# Side-chain replacements in a minibinder against a DUF4082 domain

The target was a DUF4082 domain-containing protein from Chitinophagaceae.

Target sequence: MKKIFAVTIVLASVLWSCKKDQPEVSKPETPGKSVKVLKNLLEHNEIVDTVLIANVNEFEVGMRFYSSTSGKITHLGCKMPSAGKYKVSLWDYGSKQLLASAVLDNYPDQFTYADITDIPAIANQRFVISIHTVVEGAKRPYYISRKKSSSASVYPFTAGNIVFEALHSKVSPVSVFPDAITQSNQSLVAGYPDIIFQ

Starting binder sequence: MSEEEKEKVLELAKQLKEAIKKLENKEFDAYFPPDKNGKYLGVYVQVGDKMIMVLRDNKTKDVEVFMDNKEDAKEAKKMIEEYLSQ

The predicted pose of the binder on its target:
Amino acid sequence: MKKIFAVTIVLASVLWSCKKDQPEVSKPETPGKSVKVLKNLLEHNEIVDTVLIANVNEFEVGMRFYSSTSGKITHLGCKMPSAGKYKVSLWDYGSKQLLASAVLDNYPDQFTYADITDIPAIANQRFVISIHTVVEGAKRPYYISRKKSSSASVYPFTAGNIVFEALHSKVSPVSVFPDAITQSNQSLVAGYPDIIFQ
Amino acid sequence: MSEEEKEKVLELAKQLKEAIKKLENKEFDAYFPPDKNGKYLGVYVQVGDKMIMVLRDNKTKDVEVFMDNKEDAKEAKKMIEEYLSQ
């Protein structure tokens, strides 16, 4: 708490519960609890379809996001339809610098995570999380999500304190900052790169 | 649609047809999402700042095309449906 209501906590608990329309995802005032950001959204959001893409391009693909509260990014993750060693990368949006990456041994259709050296996330700082869809020179299929039968943008959308703002992509045979925002693909969540935010 | 865009649409149709064959022959090395029974199979290409995406419903066989220009998307849908029907 702190929020600071030490003296009135018992009575204020009713008011606190009435105030609360927080997402089911852990609130920042629950110290130490980790949030698997995209995983929790996808598992509890029924408004999107999931599509298997037979990949024909070498993409770096992912999303720009920020946290509304300060915290840290402790893991990188992904969910891919095929087994493989996928590279997931976290970038600073402003400088386009790589902050962290991991190569994940993906078991199909499961989120896999790897521990990284913690990356501080200052409230409203923008990041990009991305995955490269090539493994050992082979283009791998990947998932997308969209609103059912719609071309409407899915951005922005929120998972707990994390706000995803845009899909970013780049065609590249190697992992690079995905600097393109294409209007027509803002109806998509693609590749399923993820973070654990604490 | 430009001739270059038509060539890309036909290329996507070919690649989608090959992916459909692999799916039907159980040769597609990928897991479909369990919560939707693998409803859609798709192909996607980015050309410069433009996207062309084609989705096919595995049950109804309906095709959707996503392009910036809606009339081009309708034309591309017809081209893809003709190619897939061969």
């Amino acid at each position: 708490m702190k929020k600071i209501f030490a003296v009135t906590i018992v009575l204020a608990s009713v008011l606190w519960s009435c105030k609360k329309d927080q997402p089911e995802v852990s609130k920042p005032e629950t110290p130490g609890k980790s949030v698997k950001v995209l995983k929790n959204l996808l598992e509890h959001n029924e408004i999107v379809d999931t599509v298997l893409i037979a990949n024909v391009n070498e993409f770096e693909v992912g999303m720009r996001f920020y946290s509304s509260t300060s915290g840290k990014i402790t893991h990188l993750g992904c969910k891919m339809p095929s087994a493989g060693k996928y590279k997931v990368s976290l970038w600073d949006y402003g400088s386009k610098q790589l902050l962290a990456s991991a190569v994940l041994d993906n078991y199909p259709d499961q989120f896999t995570y790897a521990d990284i050296t913690d990356i501080p996330a200052i409230a409203n700082q923008r990041f990009v999380i991305s995955i490269h869809t090539v493994v050992e020179g082979a283009k791998r299929p990947y998932y997308i999500s969209r609103k059912k039968s719609s071309s409407a943008s899915v951005y922005p959308f929120t998972a707990g304190n994390i706000v995803f703002e845009a899909l970013h992509s780049k065609v590249s045979p190697v992992s690079v900052f995905p600097d393109a925002i294409t209007q027509s693909n803002q109806s998509l969540v693609a590749g399923y790169p993820d973070i654990i935010f604490q | 649609m430009s001739e270059e865009e038509k060539e890309k649409v036909l290329e996507l149709a070919k690649q989608l047809k090959e992916a459909i064959k692999k799916l039907e022959n159980k040769e597609f090395d990928a897991y479909f999402p369990p919560d939707k029974n693998g409803k859609y199979l798709g192909v996607y290409v980015q050309v410069g700042d433009k996207m062309i995406m084609v989705l096919r419903d595995n049950k109804t066989k309906d095709v959707e095309v996503f392009m910036d220009n809606k009339e081009d998307a309708k034309e591309a849908k017809k081209m893809i449906e003709e190619y897939l029907s061969q």

All structures and outcomes described here were computed, and none was measured in an experiment.

Design 1. A30Y+Q46L+M51L altered a binder loop and two strands. A30 had rested on target L52 and P141, Q46 had touched target F59 and hydrogen-bonded to S169, and M51 had met target S184 and N185. The mutant was predicted to bind less avidly than the starting binder, which remained the current lead. Y30 added contacts with target P81 and S82, but L46 touched only T182, and binder F28 left target L52 and A54. Leucine cannot form glutamine's side-chain hydrogen bond, which may have contributed.

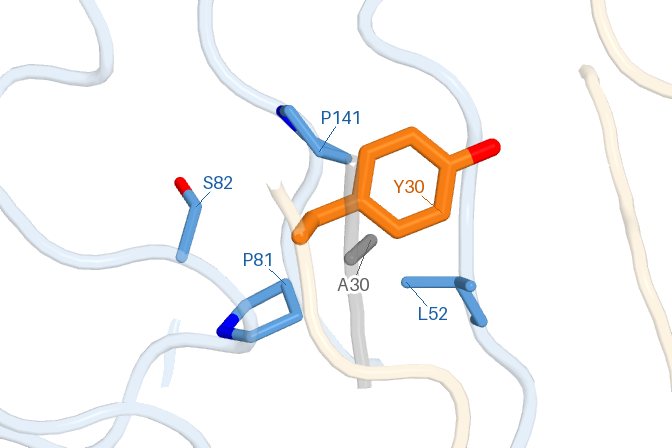
A30Y beside target L52, P81, S82 and P141, with the old side chain gray, the new one orange and target residues blue. In every panel, a dashed line is a polar contact in that particular model; only those that persist from model to model count as bonds in the text.

Design 2. G42M added a side chain in the binder's first strand, where the glycine backbone had hydrogen-bonded to the backbone of target L52 and A54. In predicted binding, the variant was severely impaired. No reliable placement on the target emerged, probably because the closely paired strands left no room for methionine.

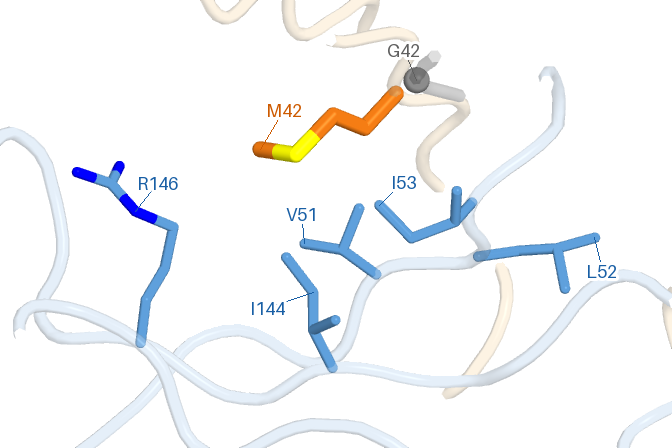
G42M with target V51, L52, I53, I144 and R146.

Design 3. L12Q+G42A+Y44F combined that strand-pairing glycine with binder L12, a helix residue that grazed target V56, and Y44, which lay against target F59 and hydrogen-bonded to N185. The modelled result was a large loss of binding. A42 kept its backbone bonds and touched target I53, but neighbouring binder Y40 lost its backbone bond to L52. F44 lacked the hydrogen-bonding hydroxyl, and Q12 made no lasting contact. Even a methyl group at position 42 may have strained the pairing, though its effect was not isolated.

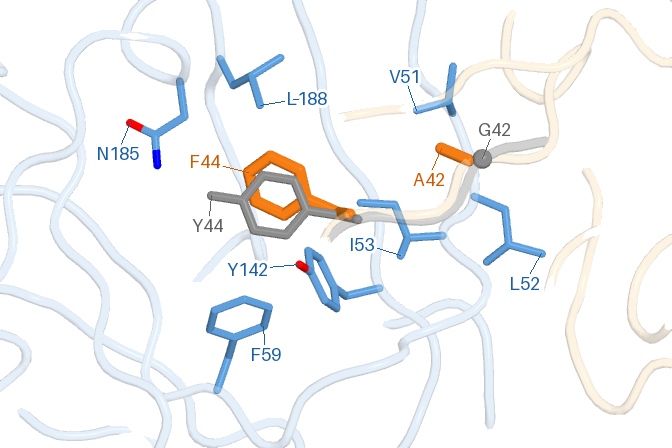
Y44F and G42A among target V51, L52, I53, F59 and N185.

Design 4. L12I+Q46I+E64D involved the binder's peripheral L12, its Q46 at target F59 and S169, and its third-strand E64, which formed a salt bridge with target R146. The resulting protein was a looser predicted binder than the current lead. I46 still touched F59 but lost the bond to S169, while I12 and D64 held no stable contacts. Aspartate was probably too short to reach R146, and either polar loss could have mattered.

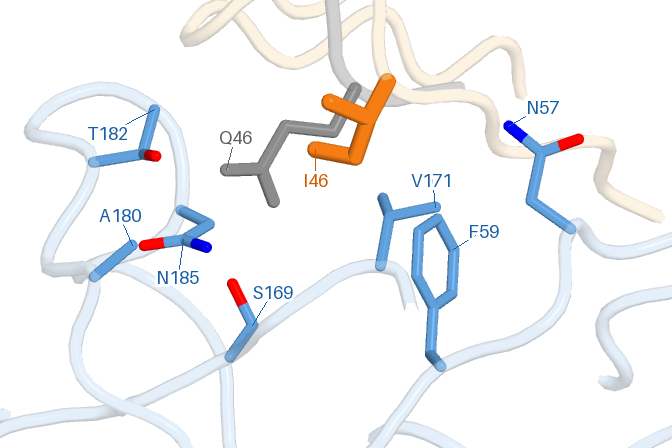
Q46I near target F59, S169 and T182.

Design 5. Q15E+F32I+Y40T replaced binder helix residue Q15, against target V56; loop residue F32, against target L52; and strand residue Y40, which lay over target D49 and V51 and bonded to the L52 backbone. The mutant was expected to bind less avidly than the current lead. E15 hydrogen-bonded to target N55, but I32 lost L52, T40 retained only V51, and binder A30 left L52 and P141. A looser hold around L52 was a plausible cause.

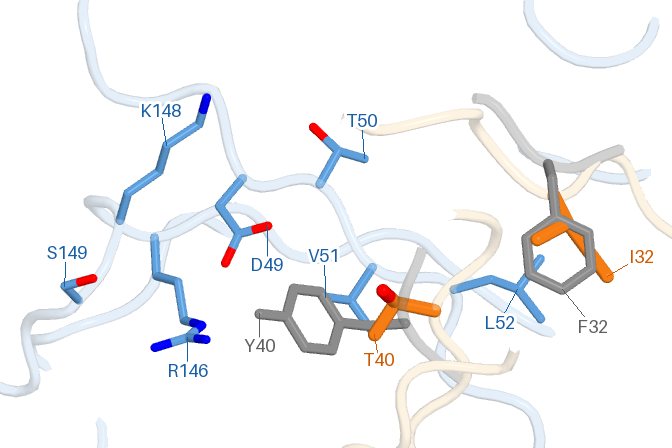
Y40T and F32I with target D49, T50, V51 and L52.

Design 6. L12M+Q15G+L55S changed the two binder helix residues near target V56, together with second-strand L55, which had pressed against target V51 and R146. Predicted binding was improved, and this variant became the current lead. S55 kept V51 and hydrogen-bonded to R146, whereas M12 had no persistent contact and G15 only brushed V56. Binder Y44 and M53 gained target I144 and I53, respectively, although Y44 lost its bond to N185. A small polar residue may have suited the arginine better than leucine, but the three replacements could not be credited separately.

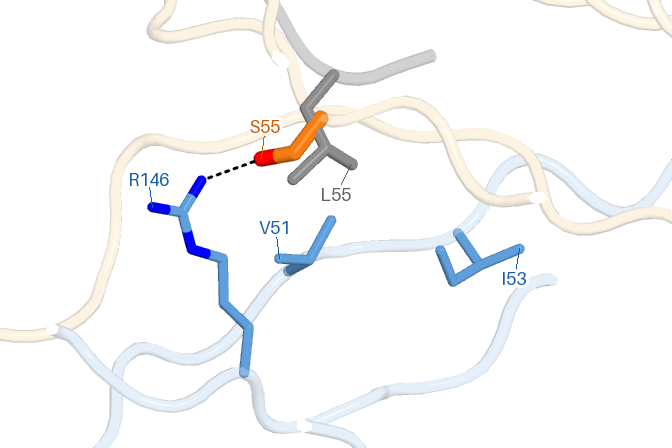
L55S beside target V51, I53 and R146.

Design 7. Y40D put an acid in place of the binder tyrosine that covered target D49 and V51. The model gave essentially no change in binding, and the current lead was kept. D40 bonded to the backbone of target T50 and L52 and formed a salt bridge with R146, but it also approached the like-charged target D49. Attraction and repulsion may have cancelled.

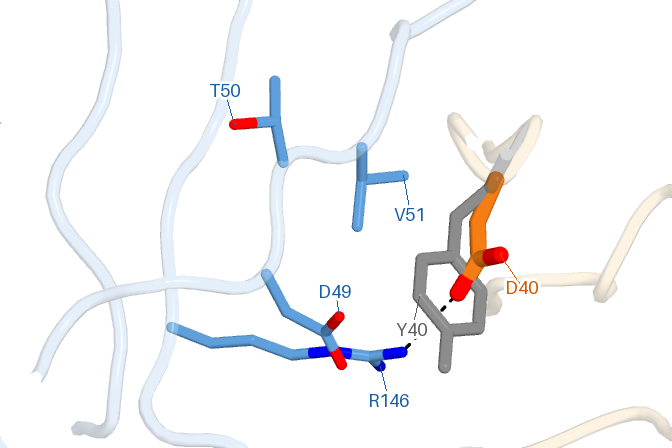
Y40D with target D49, T50, V51 and R146.

Design 8. K36H+N37D+G42S altered the strand-pairing glycine and two binder loop residues. K36 had skimmed target N45 and D49, and N37 had hydrogen-bonded to target N45 and the T50 backbone. The product was a far looser predicted binder than the current lead. Its position on the target was uncertain. Crowding at position 42 would fit the earlier results, although the loop replacements could also have contributed.

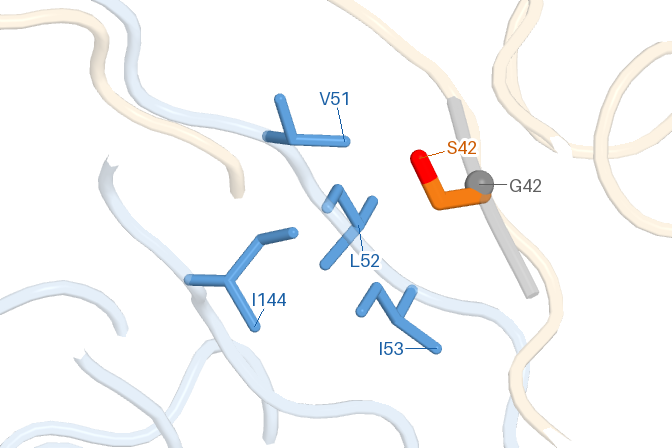
G42S near target V51, L52, I53 and I144.

Design 9. A19P replaced a binder helix residue that made only glancing contact with target A54. The mutant was expected to bind far less avidly than the current lead. No dependable complex was obtained. So slight a contact hardly explained this; more likely, proline, which lacks a backbone amide hydrogen, disrupted the helix.

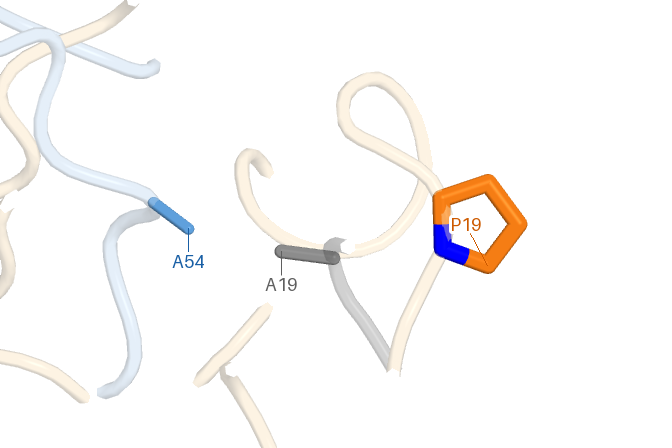
A19P near target A54, with the variant laid onto the earlier design's pose.

Design 10. Y31K changed a binder loop residue whose backbone bonded to target P81 and Y143 and which also lay against target D109. Computed binding was improved, and Y31K joined L12M+Q15G+L55S in the current lead. K31 preserved those interactions and added target P108, while binder D68 gained a bond to the backbone of target N185. The positive charge probably suited the acidic D109, although no salt bridge was modelled.

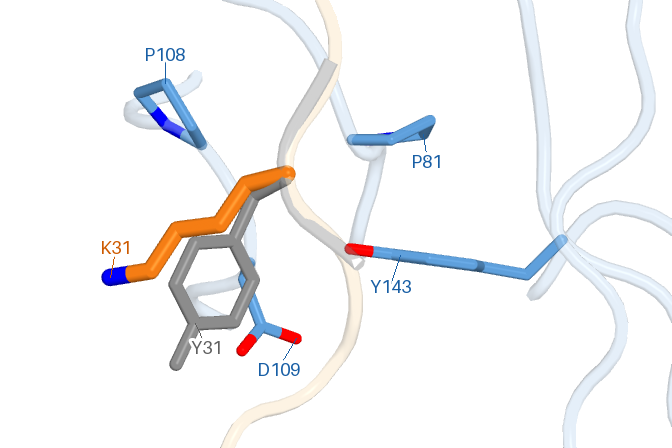
Y31K with target P81, P108, D109 and Y143.

Design 11. K8E+P33L+Y40F involved binder helix residue K8, which had no regular partner; loop residue P33, against target T50 and Y143; and Y40, now touching target R146 as well as D49 and V51. The predicted result was a loss of binding. F40 kept the tyrosine's contacts and E8 remained unengaged, but L33 only grazed target D109 and Y143. Binder F28 and A30 both left target L52, suggesting that proline had held the loop in shape.

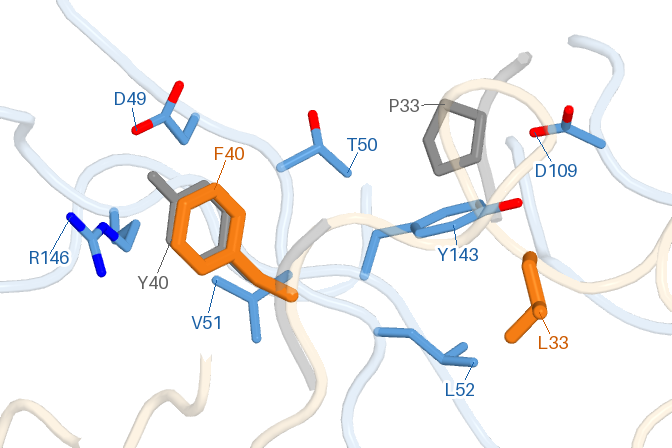
Y40F and P33L with target T50, V51, L52, Y143 and R146.

Design 12. G42P+Q46N+M51Q replaced the strand-pairing glycine and two other binder strand residues. In the current lead, Q46 hydrogen-bonded to target S169 and touched F59 and I181, while M51 met target I181, Q183 and L188. The resulting protein was computed to be a much looser binder. It found no well-defined binding position. Proline could not have donated glycine's backbone hydrogen bond, a likely but unisolated cause.

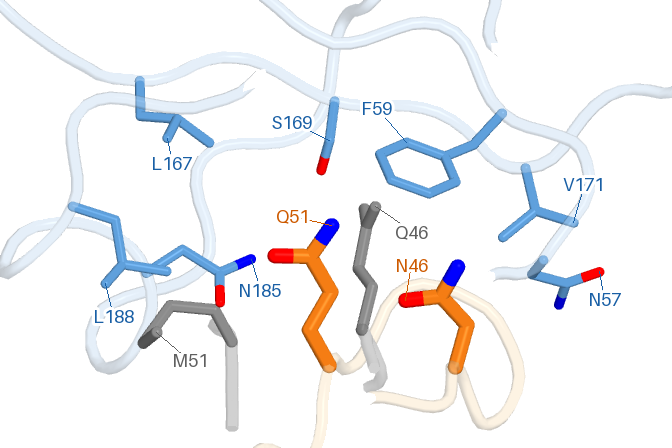
M51Q and Q46N near target F59, S169, N185 and L188.

Design 13. D35R reversed the charge of a binder loop residue that had no consistent target contact. The mutant was expected to bind about as well as the current lead and was not retained. R35 found no partner either, so charge here appeared to matter little.

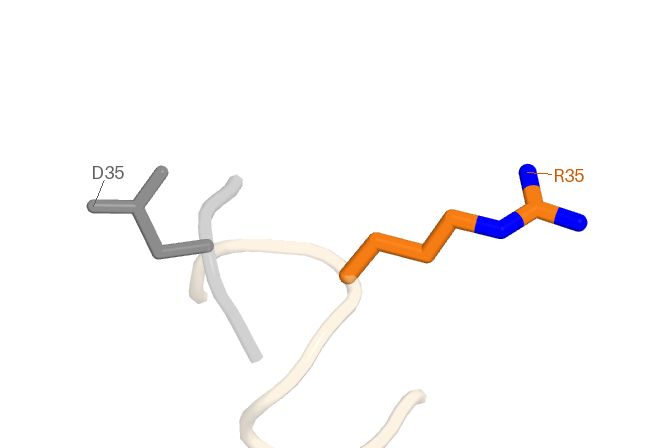
D35R, with the old binder laid onto the new pose and no target residue close enough to be drawn.

Design 14. V45A trimmed a binder first-strand residue that lightly touched target V56 and F59. Predicted binding was essentially unchanged, and the current lead stood. A45 still brushed F59; binder V43 lost target V56, while M53 gained target V51. The valine had probably contributed little.

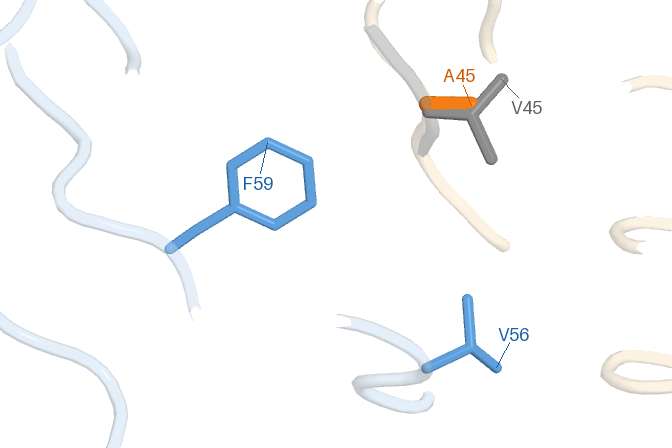
V45A beside target V56 and F59.

Design 15. D29S+K31R+G42H altered the strand-pairing glycine, binder K31 at target P108 and D109, and binder loop residue D29, whose backbone bonded to target S82 and whose acid paired with R140. The modelled result was a large loss of binding. The variant could not be placed reliably. Histidine probably obstructed strand pairing, though removing the acid that paired with R140 may have added to the loss.

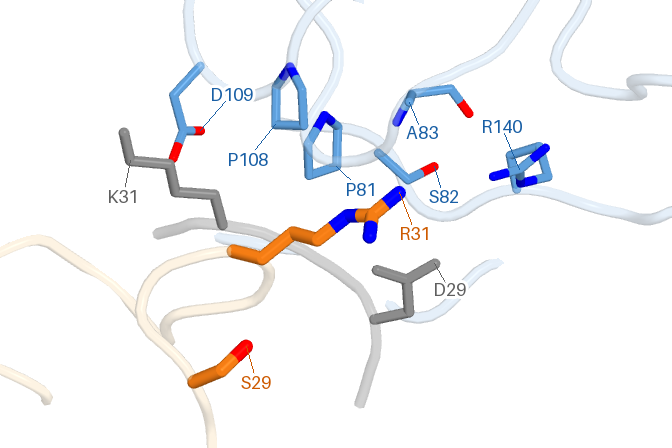
K31R and D29S near target P81, S82, P108, D109 and R140.

Design 16. Y40W enlarged the binder's aromatic residue over target D49, V51 and R146. The product was about as tight a predicted binder as the current lead, which was kept. W40 retained V51, R146 and the backbone bond to target L52, while binder N37 picked up target D49. Since aspartate had also been tolerated, the backbone bond seemed more important than the ring.

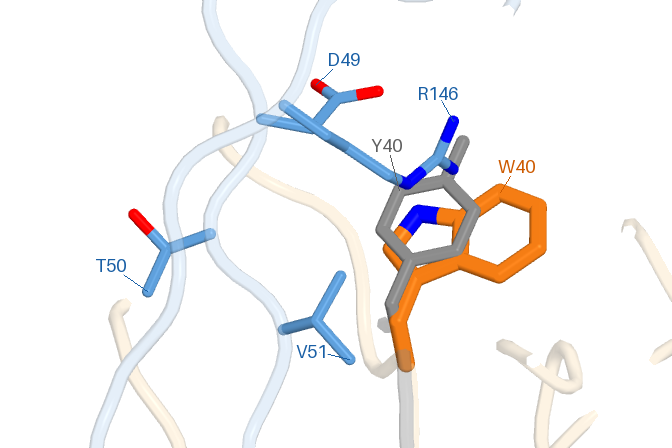
Y40W with target D49, T50, V51 and R146.

Design 17. Y44A removed a binder ring that, in the current lead, nestled among target I53, F59, I144 and L188 and hydrogen-bonded to S169. The mutant was expected to bind much as the current lead did and was not carried forward. A44 made only faint contacts, while binder M51 gained target F59 and M53 gained target V51. These methionines may have compensated, but the contacts did not fully explain the tolerance.

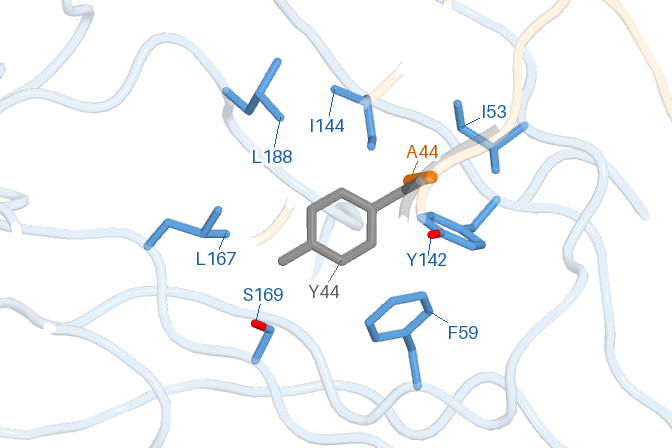
Y44A among target I53, F59, I144, S169 and L188.

Design 18. Y44I+F66Q+D68S replaced the same tyrosine, binder third-strand F66 against target R146, and binder loop residue D68, which touched target Q183 and hydrogen-bonded to S184 and N185. Computed binding was about the same, and the current lead stayed. I44 met target I53, F59 and Y142, Q66 hydrogen-bonded to target R146, S187 and the S150 backbone, and S68 kept only Q183. The new polar bonds may have offset those lost.

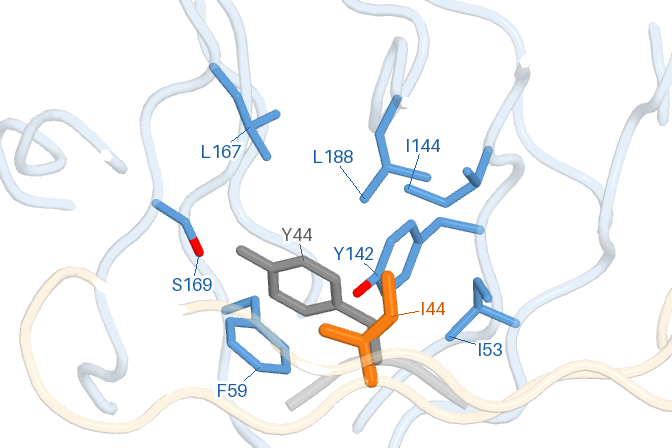
Y44I among target I53, F59, Y142 and I144.

The best binder overall was design 10, carrying L12M+Q15G+Y31K+L55S. It was predicted to bind far better than the starting protein, with a confidently modelled interface.

Final binder sequence: MSEEEKEKVLEMAKGLKEAIKKLENKEFDAKFPPDKNGKYLGVYVQVGDKMIMVSRDNKTKDVEVFMDNKEDAKEAKKMIEEYLSQ

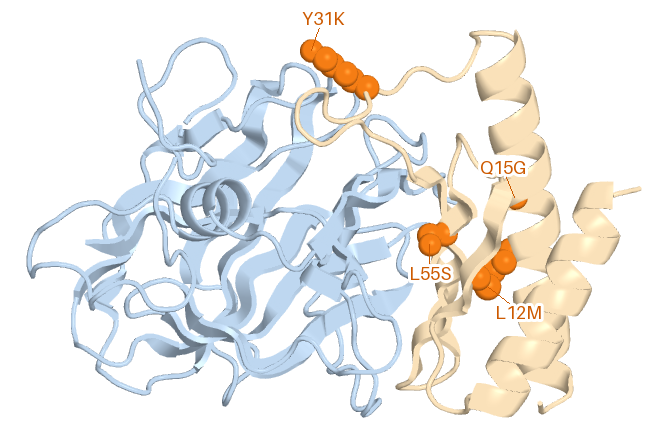
The whole final complex, with the target pale blue, the binder pale orange and the side chains that differ from the start as orange spheres.

The predictions favored, above all, close backbone pairing of binder positions 40 and 42 with target L52 and A54. Glycine was preferred at 42: every design with a side chain there fared far worse, although only methionine was tested alone. Proline at helix position 19 was also to be avoided.

In the binder loop, the predictions favored lysine at 31 beside target D109. They supported keeping nonpolar F28, A30 and F32 around target L52, proline at 33, and an acid at 29 for target R140. Glutamine at 46 for target S169, and glutamate at 64 with serine at 55 near target R146, also suited the models. Apart from lysine 31, these preferences rested on contacts or combined replacements. Binder positions 35, 40, 44 and 45 tolerated other side chains, but none of those single replacements improved predicted binding.